The target, an N-acetyltransferase domain-containing protein, has the sequence: MTLRLAEVTAADFDAAIDLKVHPAQEHLVAPVVKSLAEAFVYPGIAWPRLIFDGDRLVGFLMAFLDIDFAGDGTGTDIRSGLWRLNIAAGEQGRGYGRFAVEAVAAEIRRRGGNRLTATWHSGEDGPERFYLRLGFRLTGEMSGDQVVGELALD

The starting binder, a nanobody, has the sequence: QVQLQESGGGLVQAGGSLRLSCAASGSTFSIYARGWYRQAPGKQRELVAHSNIFGGDKYADSVKGRFTISRDNAKNTVYLQMNSLKPEDTAVYYCNARIIYSRSSSEHYWGQGTQVTVSS

In silico complex, binder last:
């Protein structure tokens, strides 16, 4: 298993936008093409990456970087986190989701951050168990109808 | 250039409600955060509510439970629902949009303000 992140390039573009999550998960995450459009319009914030296992494309992630959550100009609540995570249908349960979270955590640490923010829909068919098993804790905040979780990065 | 236009201010009795609107026009592509701020005469402008596209809606302690920020992205409009209004809420209310141009560069845009007056 040789997991790595890669930038999205012209050579990978078609494979990236054709990546499909399991149909039961389609309501939980935007398709890759939408995430790439967001990366185009948020160039200082969005951090899109492909997930490869050797030469096999197994997933896509997008982080958001250094967002001011305080809103008052103090800079006292700057957060980075996981914005999108798409694992290819049939590739679930192979540790790729954990790798994605750990890879984003490593990038946040490299930038001097000490926490990773994520949001998800609560409910029994959602991804909450996945995030809690990775050590996320609920902050008590909401983002629309999603809960906000946080992973400490010591 | 982004232009922001507030509407919905006015005079209201204590205990009443108002809904402010803020429409954005122009080069709105990179707006990632919207907020509401207020300024009473002789006071500094203060945050009322703030929301970004990643979540984490924030409110000033003085308005929590009474005010709600929301967005209609199709209309490039952010709203502030103000319930249970108090005379202390009297101020000019400004909307704000934050735009990011690059990893290291961002900019705030402000509306012209709308007066909210709460009489006892």
């Amino acid at each position: 298993m040789t997991l790595r992140l890669a930038e999205v390039t012209a050579a990978d573009f078609d494979a990236a936008i054709d990546l499909k999550v399991h149909p039961a998960q389609e309501h939980l995450v935007a398709p890759v093409v939408k995430s790439l459009a967001e990366a185009f319009v948020y160039p200082g914030i969005a951090w899109p990456r492909l997930i490869f296992d050797g030469d096999r494309l197994v997933g896509f992630l997008m982080a958001f970087l250094d967002i001011d959550f305080a809103g008052d100009g103090t800079g006292t609540d700057i957060r980075s986190g996981l914005w999108r995570l798409n694992i290819a249908a049939g590739e679930q349960g192979r540790g790729y989701g954990r790798f994605a979270v750990e890879a984003v955590a490593a990038e946040i640490r490299r930038r001097g951050g000490n926490r990773l923010t994520a949001t998800w829909h609560s409910g029994e068919d959602g991804p909450e168990r996945f995030y809690l098993r990775l050590g996320f804790r609920l902050t008590g905040e909401m983002s629309g109808d999603q809960v906000v979780g946080e992973l400490a990065l010591d | 250039q982004v232009q922001l236009q507030e509407s919905g201010g006015g005079l209201v009795q204590a205990g009443g409600s108002l809904r402010l609107s803020c429409a954005a026009s122009g080069s709105t592509f990179s707006i990632y955060a919207r907020g509401w701020y207020r300024q009473a005469p002789g006071k500094q402008r203060e945050l009322v509510a703030h929301s970004n596209i990643f979540g984490g809606d924030k409110y000033a302690d003085s308005v929590k439970g009474r005010f709600t920020i929301s967005r209609d992205n199709a209309k490039n409009t952010v709203y502030l629902q103000m319930n249970s209004l108090k005379p202390e809420d009297t101020a000019v209310y400004y909307c704000n949009a934050r735009i990011i141009y690059s990893r290291s560069s961002s900019e705030h845009y402000w509306g012209q303000g709308t007066q909210v007056t709460v009489s006892s």

Residues are numbered sequentially along each chain, without an antibody numbering scheme. The target site consists mostly of loops, spanning Y42 to I45, L65 to G71 and E141 to G144, along with R79. Helical V41 and the strand residues F64, W83 and V148 complete it. The starting nanobody meets this surface with all three CDRs and part of its framework. All structures and outcomes here are computed, with binding predicted from a model's score for the interface rather than measured.

The first round combines G55A in CDR2 with S102H in CDR3. G55 hydrogen-bonds through its backbone to target S143, while S102 has no consistent contact. The variant is less likely to bind, by the model, and is set aside. It has no reliable pose, and the effects of the two replacements cannot be separated here.

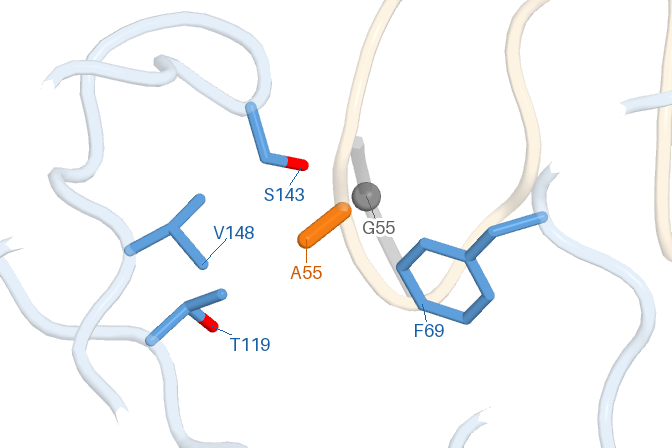
G55A near target F69, S143 and V148, with the old side chain in gray, the new in orange and the target in blue. In every panel, a dashed line is a polar contact in that particular model; the discussion ignores those that don't recur across predictions.

The second round makes D57G, at a CDR2 residue that only brushes target M142 and G144. The result is far inferior by the score, and the model cannot place it with confidence. Such light contacts do not explain the loss; the aspartate may support the loop's shape, which glycine would loosen.

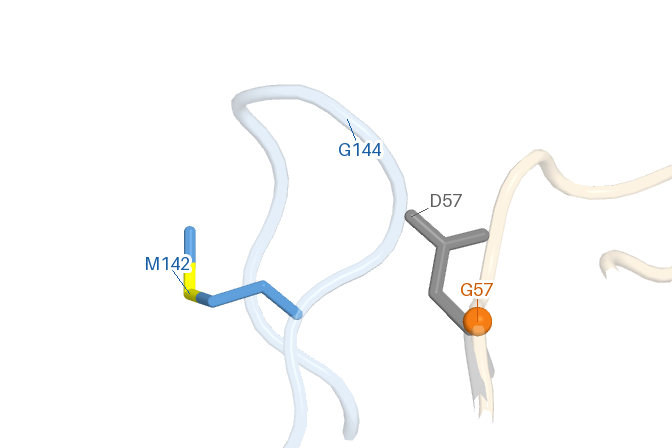
D57G, overlaid on the earlier pose, with target M142 and G144.

The third round pairs F54G with S102G. In CDR2, F54 lies against target I45, F64, I67, F69 and W83, whereas S102 has no regular partner. By the model, this design is much less likely to bind. Its pose is uncertain, plausibly because removing the ring empties a hydrophobic patch, although S102G may contribute.

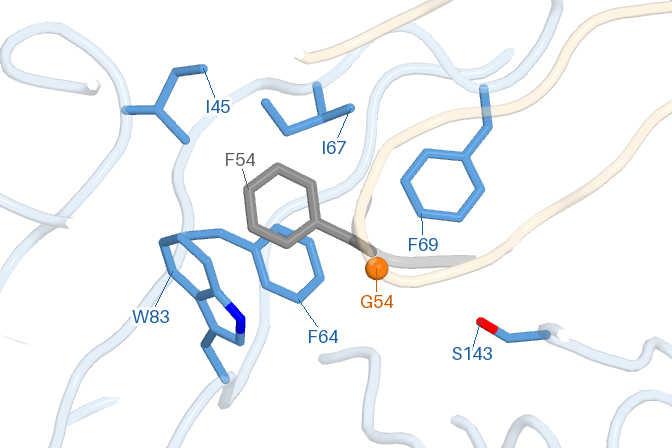
F54G, overlaid on the earlier pose, with target I45, F64, I67, F69 and W83.

In the fourth round, Y32M replaces a CDR1 tyrosine resting on target Y42, and G56F a CDR2 glycine that grazes target F69, E141 to S143 and V148. The score is about level, so the starting design remains the running best. In a shifted pose, F56 packs against target F69, E141, S143 and V148, but M32 finds no steady partner. A gain at one position may offset a loss at the other.

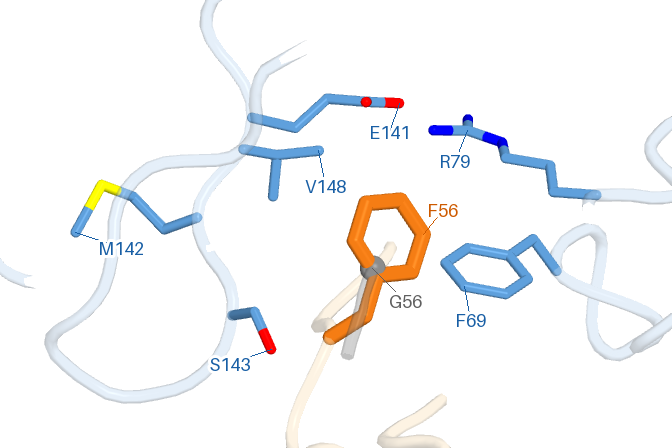
G56F with target F69, E141, M142, S143 and V148.

The fifth round tests G55A alone, at the glycine whose backbone bonds to target S143. The variant is far inferior by the score and again lacks a dependable pose. Alanine keeps the backbone groups needed for that bond, so the likely difficulty is crowding by its methyl group or a turn geometry that favors glycine.

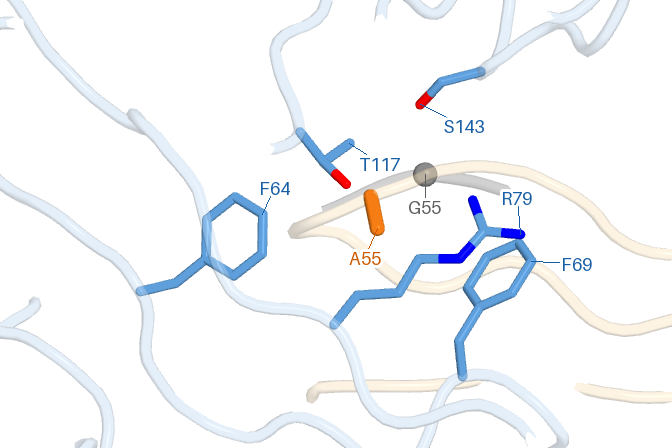
G55A with target F64, F69, R79 and S143.

The sixth round brings F29T and S102T. F29, in CDR1, skims target V41 and Y42, and S102 makes no lasting contact. The model rates this design more likely to bind, and it becomes the running best. T29 and T102 only graze target V41 and G44, respectively. Elsewhere, binder N52 and F54 gain hydrogen bonds to target D68 and S143, while binder I31 loses its bond to target Y42. The benefit may be an indirect reseating of the loops, attributable to neither threonine alone.

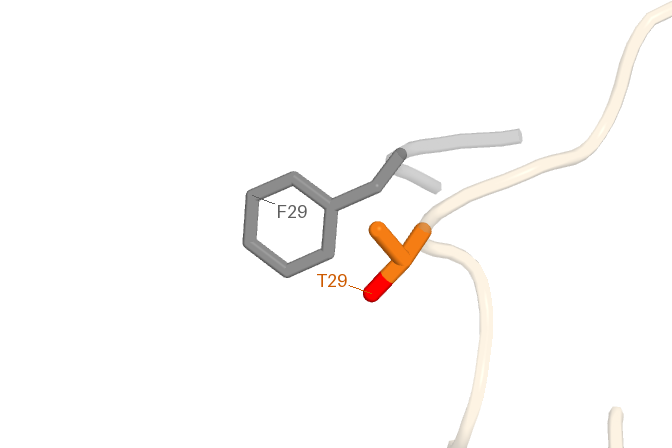
F29T, with no target residue close enough to be drawn.

The seventh round combines S30G, Y32F and G56I. S30 bonds to the backbone of target V41, Y32 now lies on target Y42, I45 and I67, and G56 lightly touches target M142 and S143. The score hardly moves, and the replacements are not kept. G30 bonds to V41 through its backbone, F32 covers I45, I67 and F69, and I56 meets S143 and V148. The framework loses contact with target G71 and D72, perhaps cancelling the added packing.

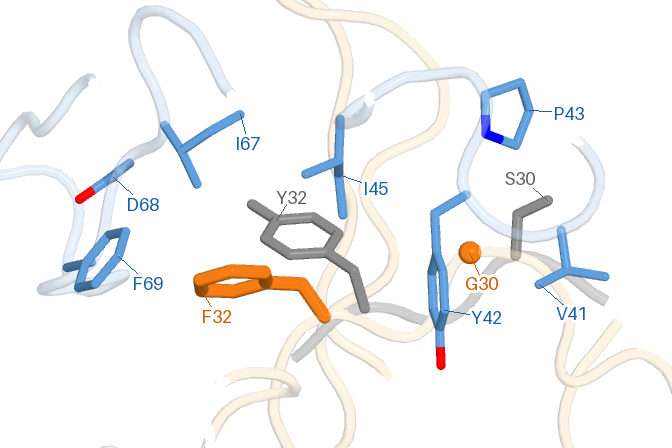
Y32F and S30G with target V41, Y42, I45, I67 and F69.

The eighth round repeats Y32F and G56I, with the same starting contacts, and adds R98Y at a CDR3 arginine salt-bridged to target D68. This design is superior by the score, and all three replacements are carried forward. F32 and I56 pack as in the previous round, and the framework contacts are again lost. Y98 bonds to the backbone of target D68 and lies against target G71, whose backbone also gains a bond from binder H108. The comparison suggests that tyrosine suits this loop, offering a flat ring as well as a hydrogen bond, although R98Y is not tested alone.

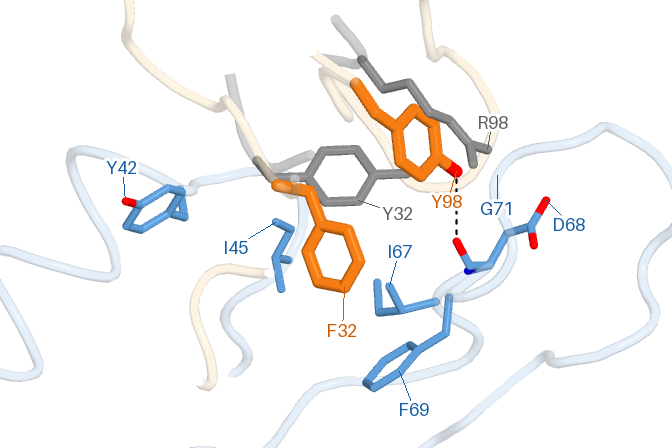
Y32F and R98Y with target I45, I67, D68, F69 and G71.

The ninth round restores two original residues through T29F and I56G. T29 barely reaches target V41, while I56 sits against target S143 and V148. Binding is much less likely, by the model, and no trustworthy pose emerges. Lost isoleucine packing is a plausible cause, but the returning phenylalanine could also disturb CDR1.

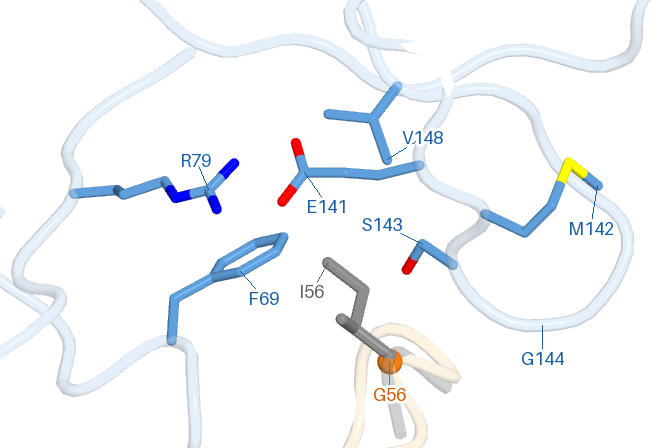
I56G with target M142, S143, G144 and V148.

The tenth round makes R103P, at a CDR3 arginine lying near the similarly charged target R111. The variant is superior by the score and takes over as the running best. P103 packs against target D66, while binder S30 loses one hydrogen bond to target V41. Proline probably helps by removing repulsion, and may also stiffen the loop.

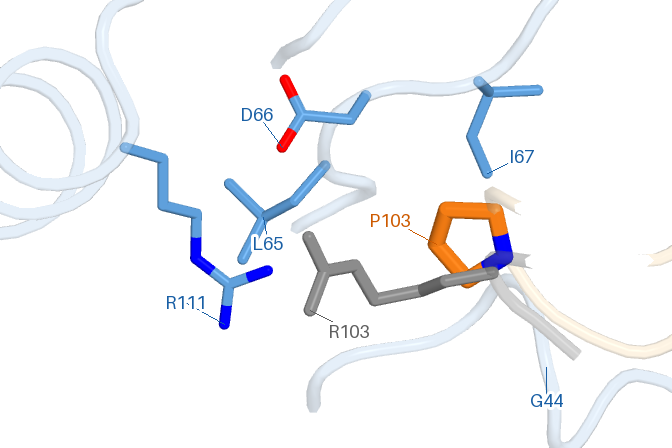
R103P with target D66 and R111.

The eleventh round isolates S30G, where the serine's backbone bonds to that of target V41. By the model, binding is about as likely as before, and serine stays. Glycine makes the same bond, suggesting that the side chain matters little.

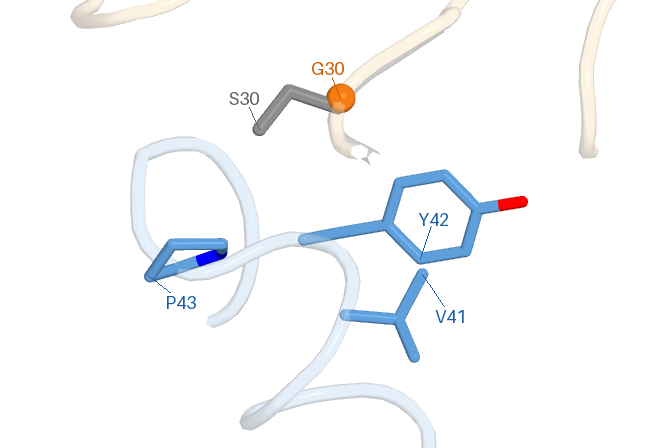
S30G with target V41, Y42 and P43.

The twelfth round introduces A33I at a CDR1 position with no stable target contact. The score is essentially unchanged, and alanine is retained. I33 only brushes target D68 to G71. Binder H50 and I100 gain packing, but Y98 loses its bond to target D68 and P103 leaves target D66, so contacts seem merely to be traded.

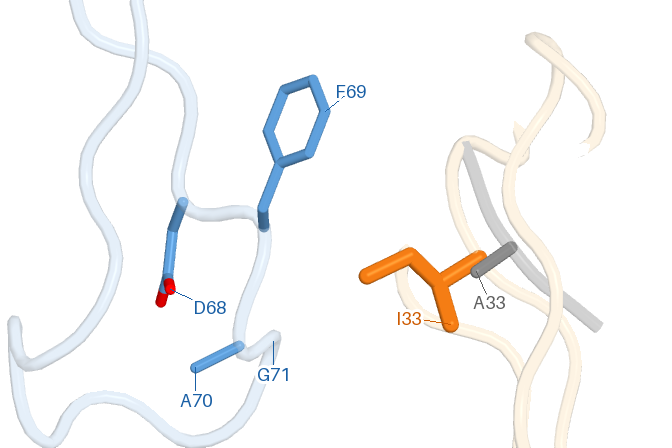
A33I with target D68, F69, A70 and G71.

The thirteenth round joins Y101N and P103L in CDR3, where Y101 grazes target G44 and P103 rests on target D66. The pair is inferior by the score and is dropped. N101 still grazes G44, but L103 has no steady contact. Leucine is also uncharged, so proline may offer more than relief from repulsion, though Y101N confounds that reading.

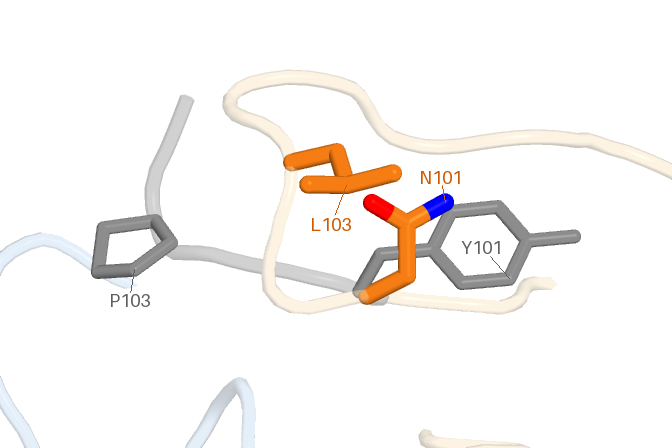
P103L and Y101N, with the old binder overlaid on the new pose and no target residue close enough to be drawn.

The fourteenth round couples F32L with Y101Q. F32 covers target I45, I67 and F69, and Y101 lightly touches target G44. The model finds this variant far less likely to bind. The pose shifts, L32 moves onto target Y42, Q101 has no consistent partner, and binder Y98 loses target D68 and G71. Leucine may fill the hydrophobic patch less well than a ring, although both designs lacking Y101 also fare worse.

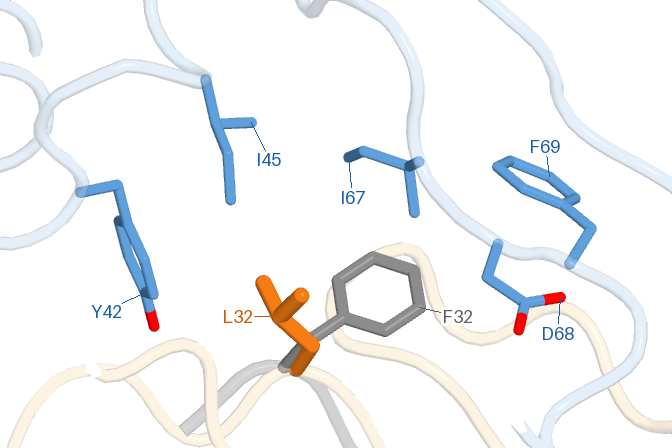
F32L with target Y42, I45, I67 and F69.

In the fifteenth round, T102P replaces a threonine that just reaches target G44. It is inferior by the score, so threonine stays. P102 packs on target P43 and G44, but binder P103 loses target D66. Consecutive prolines may constrain the loop unfavorably despite the added contact.

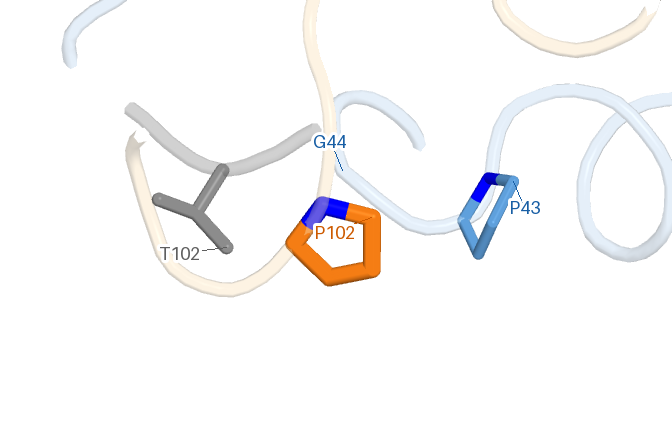
T102P with target P43 and G44.

The sixteenth round makes S105T, at a CDR3 position without a regular target partner. The score stays much the same, and serine is kept. Threonine likewise makes no steady contact, consistent with a position outside the interface.

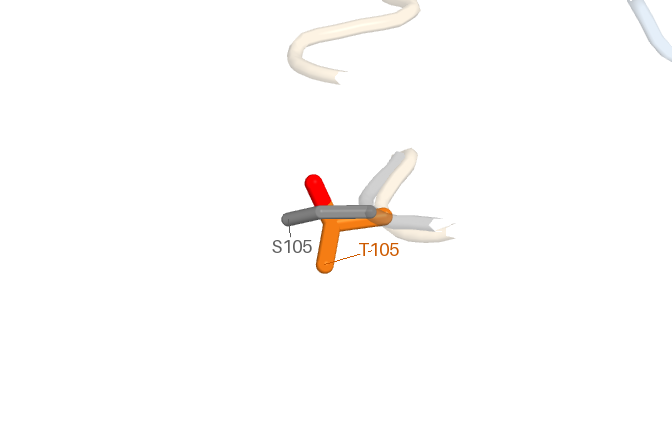
S105T, with no target residue close enough to be drawn.

The seventeenth round tries H50Y in CDR2, where histidine skims target F69 and A70. By the model, the variant is about equally likely to bind, and it is not adopted. Y50 bonds to the backbone of target F69, perhaps gaining little over the water it would displace.

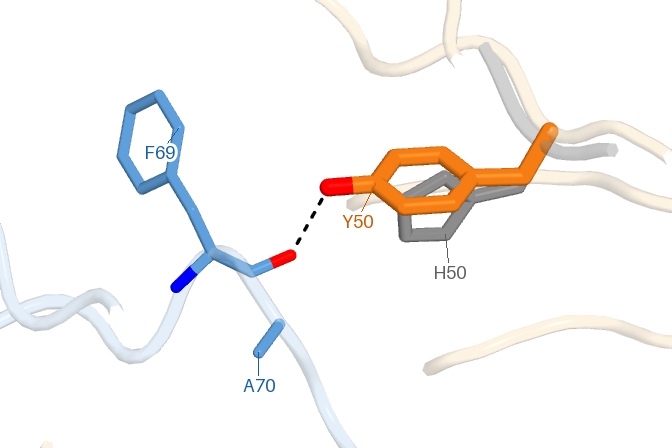
H50Y with target F69 and A70.

The best design overall comes from the tenth round and carries F29T, Y32F, G56I, R98Y, S102T and R103P. It is far superior to the start by the score, and its interface is predicted with confidence.

Its sequence is: QVQLQESGGGLVQAGGSLRLSCAASGSTTSIFARGWYRQAPGKQRELVAHSNIFGIDKYADSVKGRFTISRDNAKNTVYLQMNSLKPEDTAVYYCNAYIIYTPSSSEHYWGQGTQVTVSS

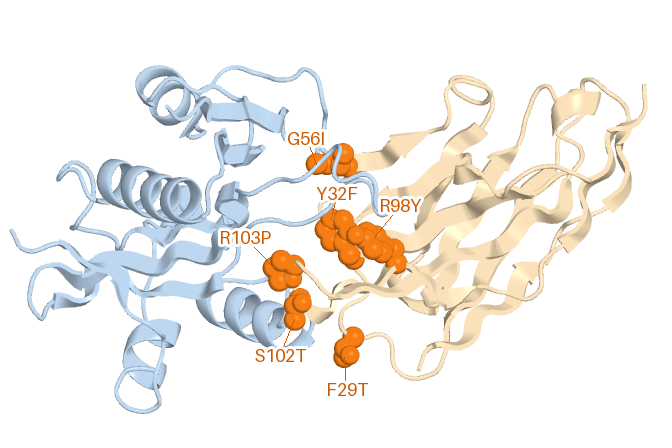
The final complex, with the target in pale blue, the binder in pale orange and side chains that differ from the start as orange spheres.

For this target, the predictions favor a hydrophobic center bordered by hydrogen bonds to the target's backbone. Binder F54 covers target F64, F69 and W83, and binder F32 covers target I45, I67 and F69, so aromatic rings appear to suit both positions. Isoleucines extend this packing, at binder position 53 onto target Y42 and W83, at 56 onto target S143 and V148, and at 100 onto target I45. Binder G55 lies backbone to backbone with target G144, and position 30 does the same with target V41, accepting either serine or glycine. In CDR3, the favored arrangement has Y98 and H108 against the target's D68 to G71 loop, with P103 on target D66. The threonines at 29 and 102 are supported only as a pair.

The predictions argue against even alanine at binder position 55, glycine at 57, proline at 102 beside P103, and a positive charge near target R111. Less certainly, because the evidence comes from combined replacements, they discourage giving up the rings at 32, 54 and 101 or the isoleucine at 56. Extra peripheral contacts, as at 33 and 50, bring no predicted gain by themselves.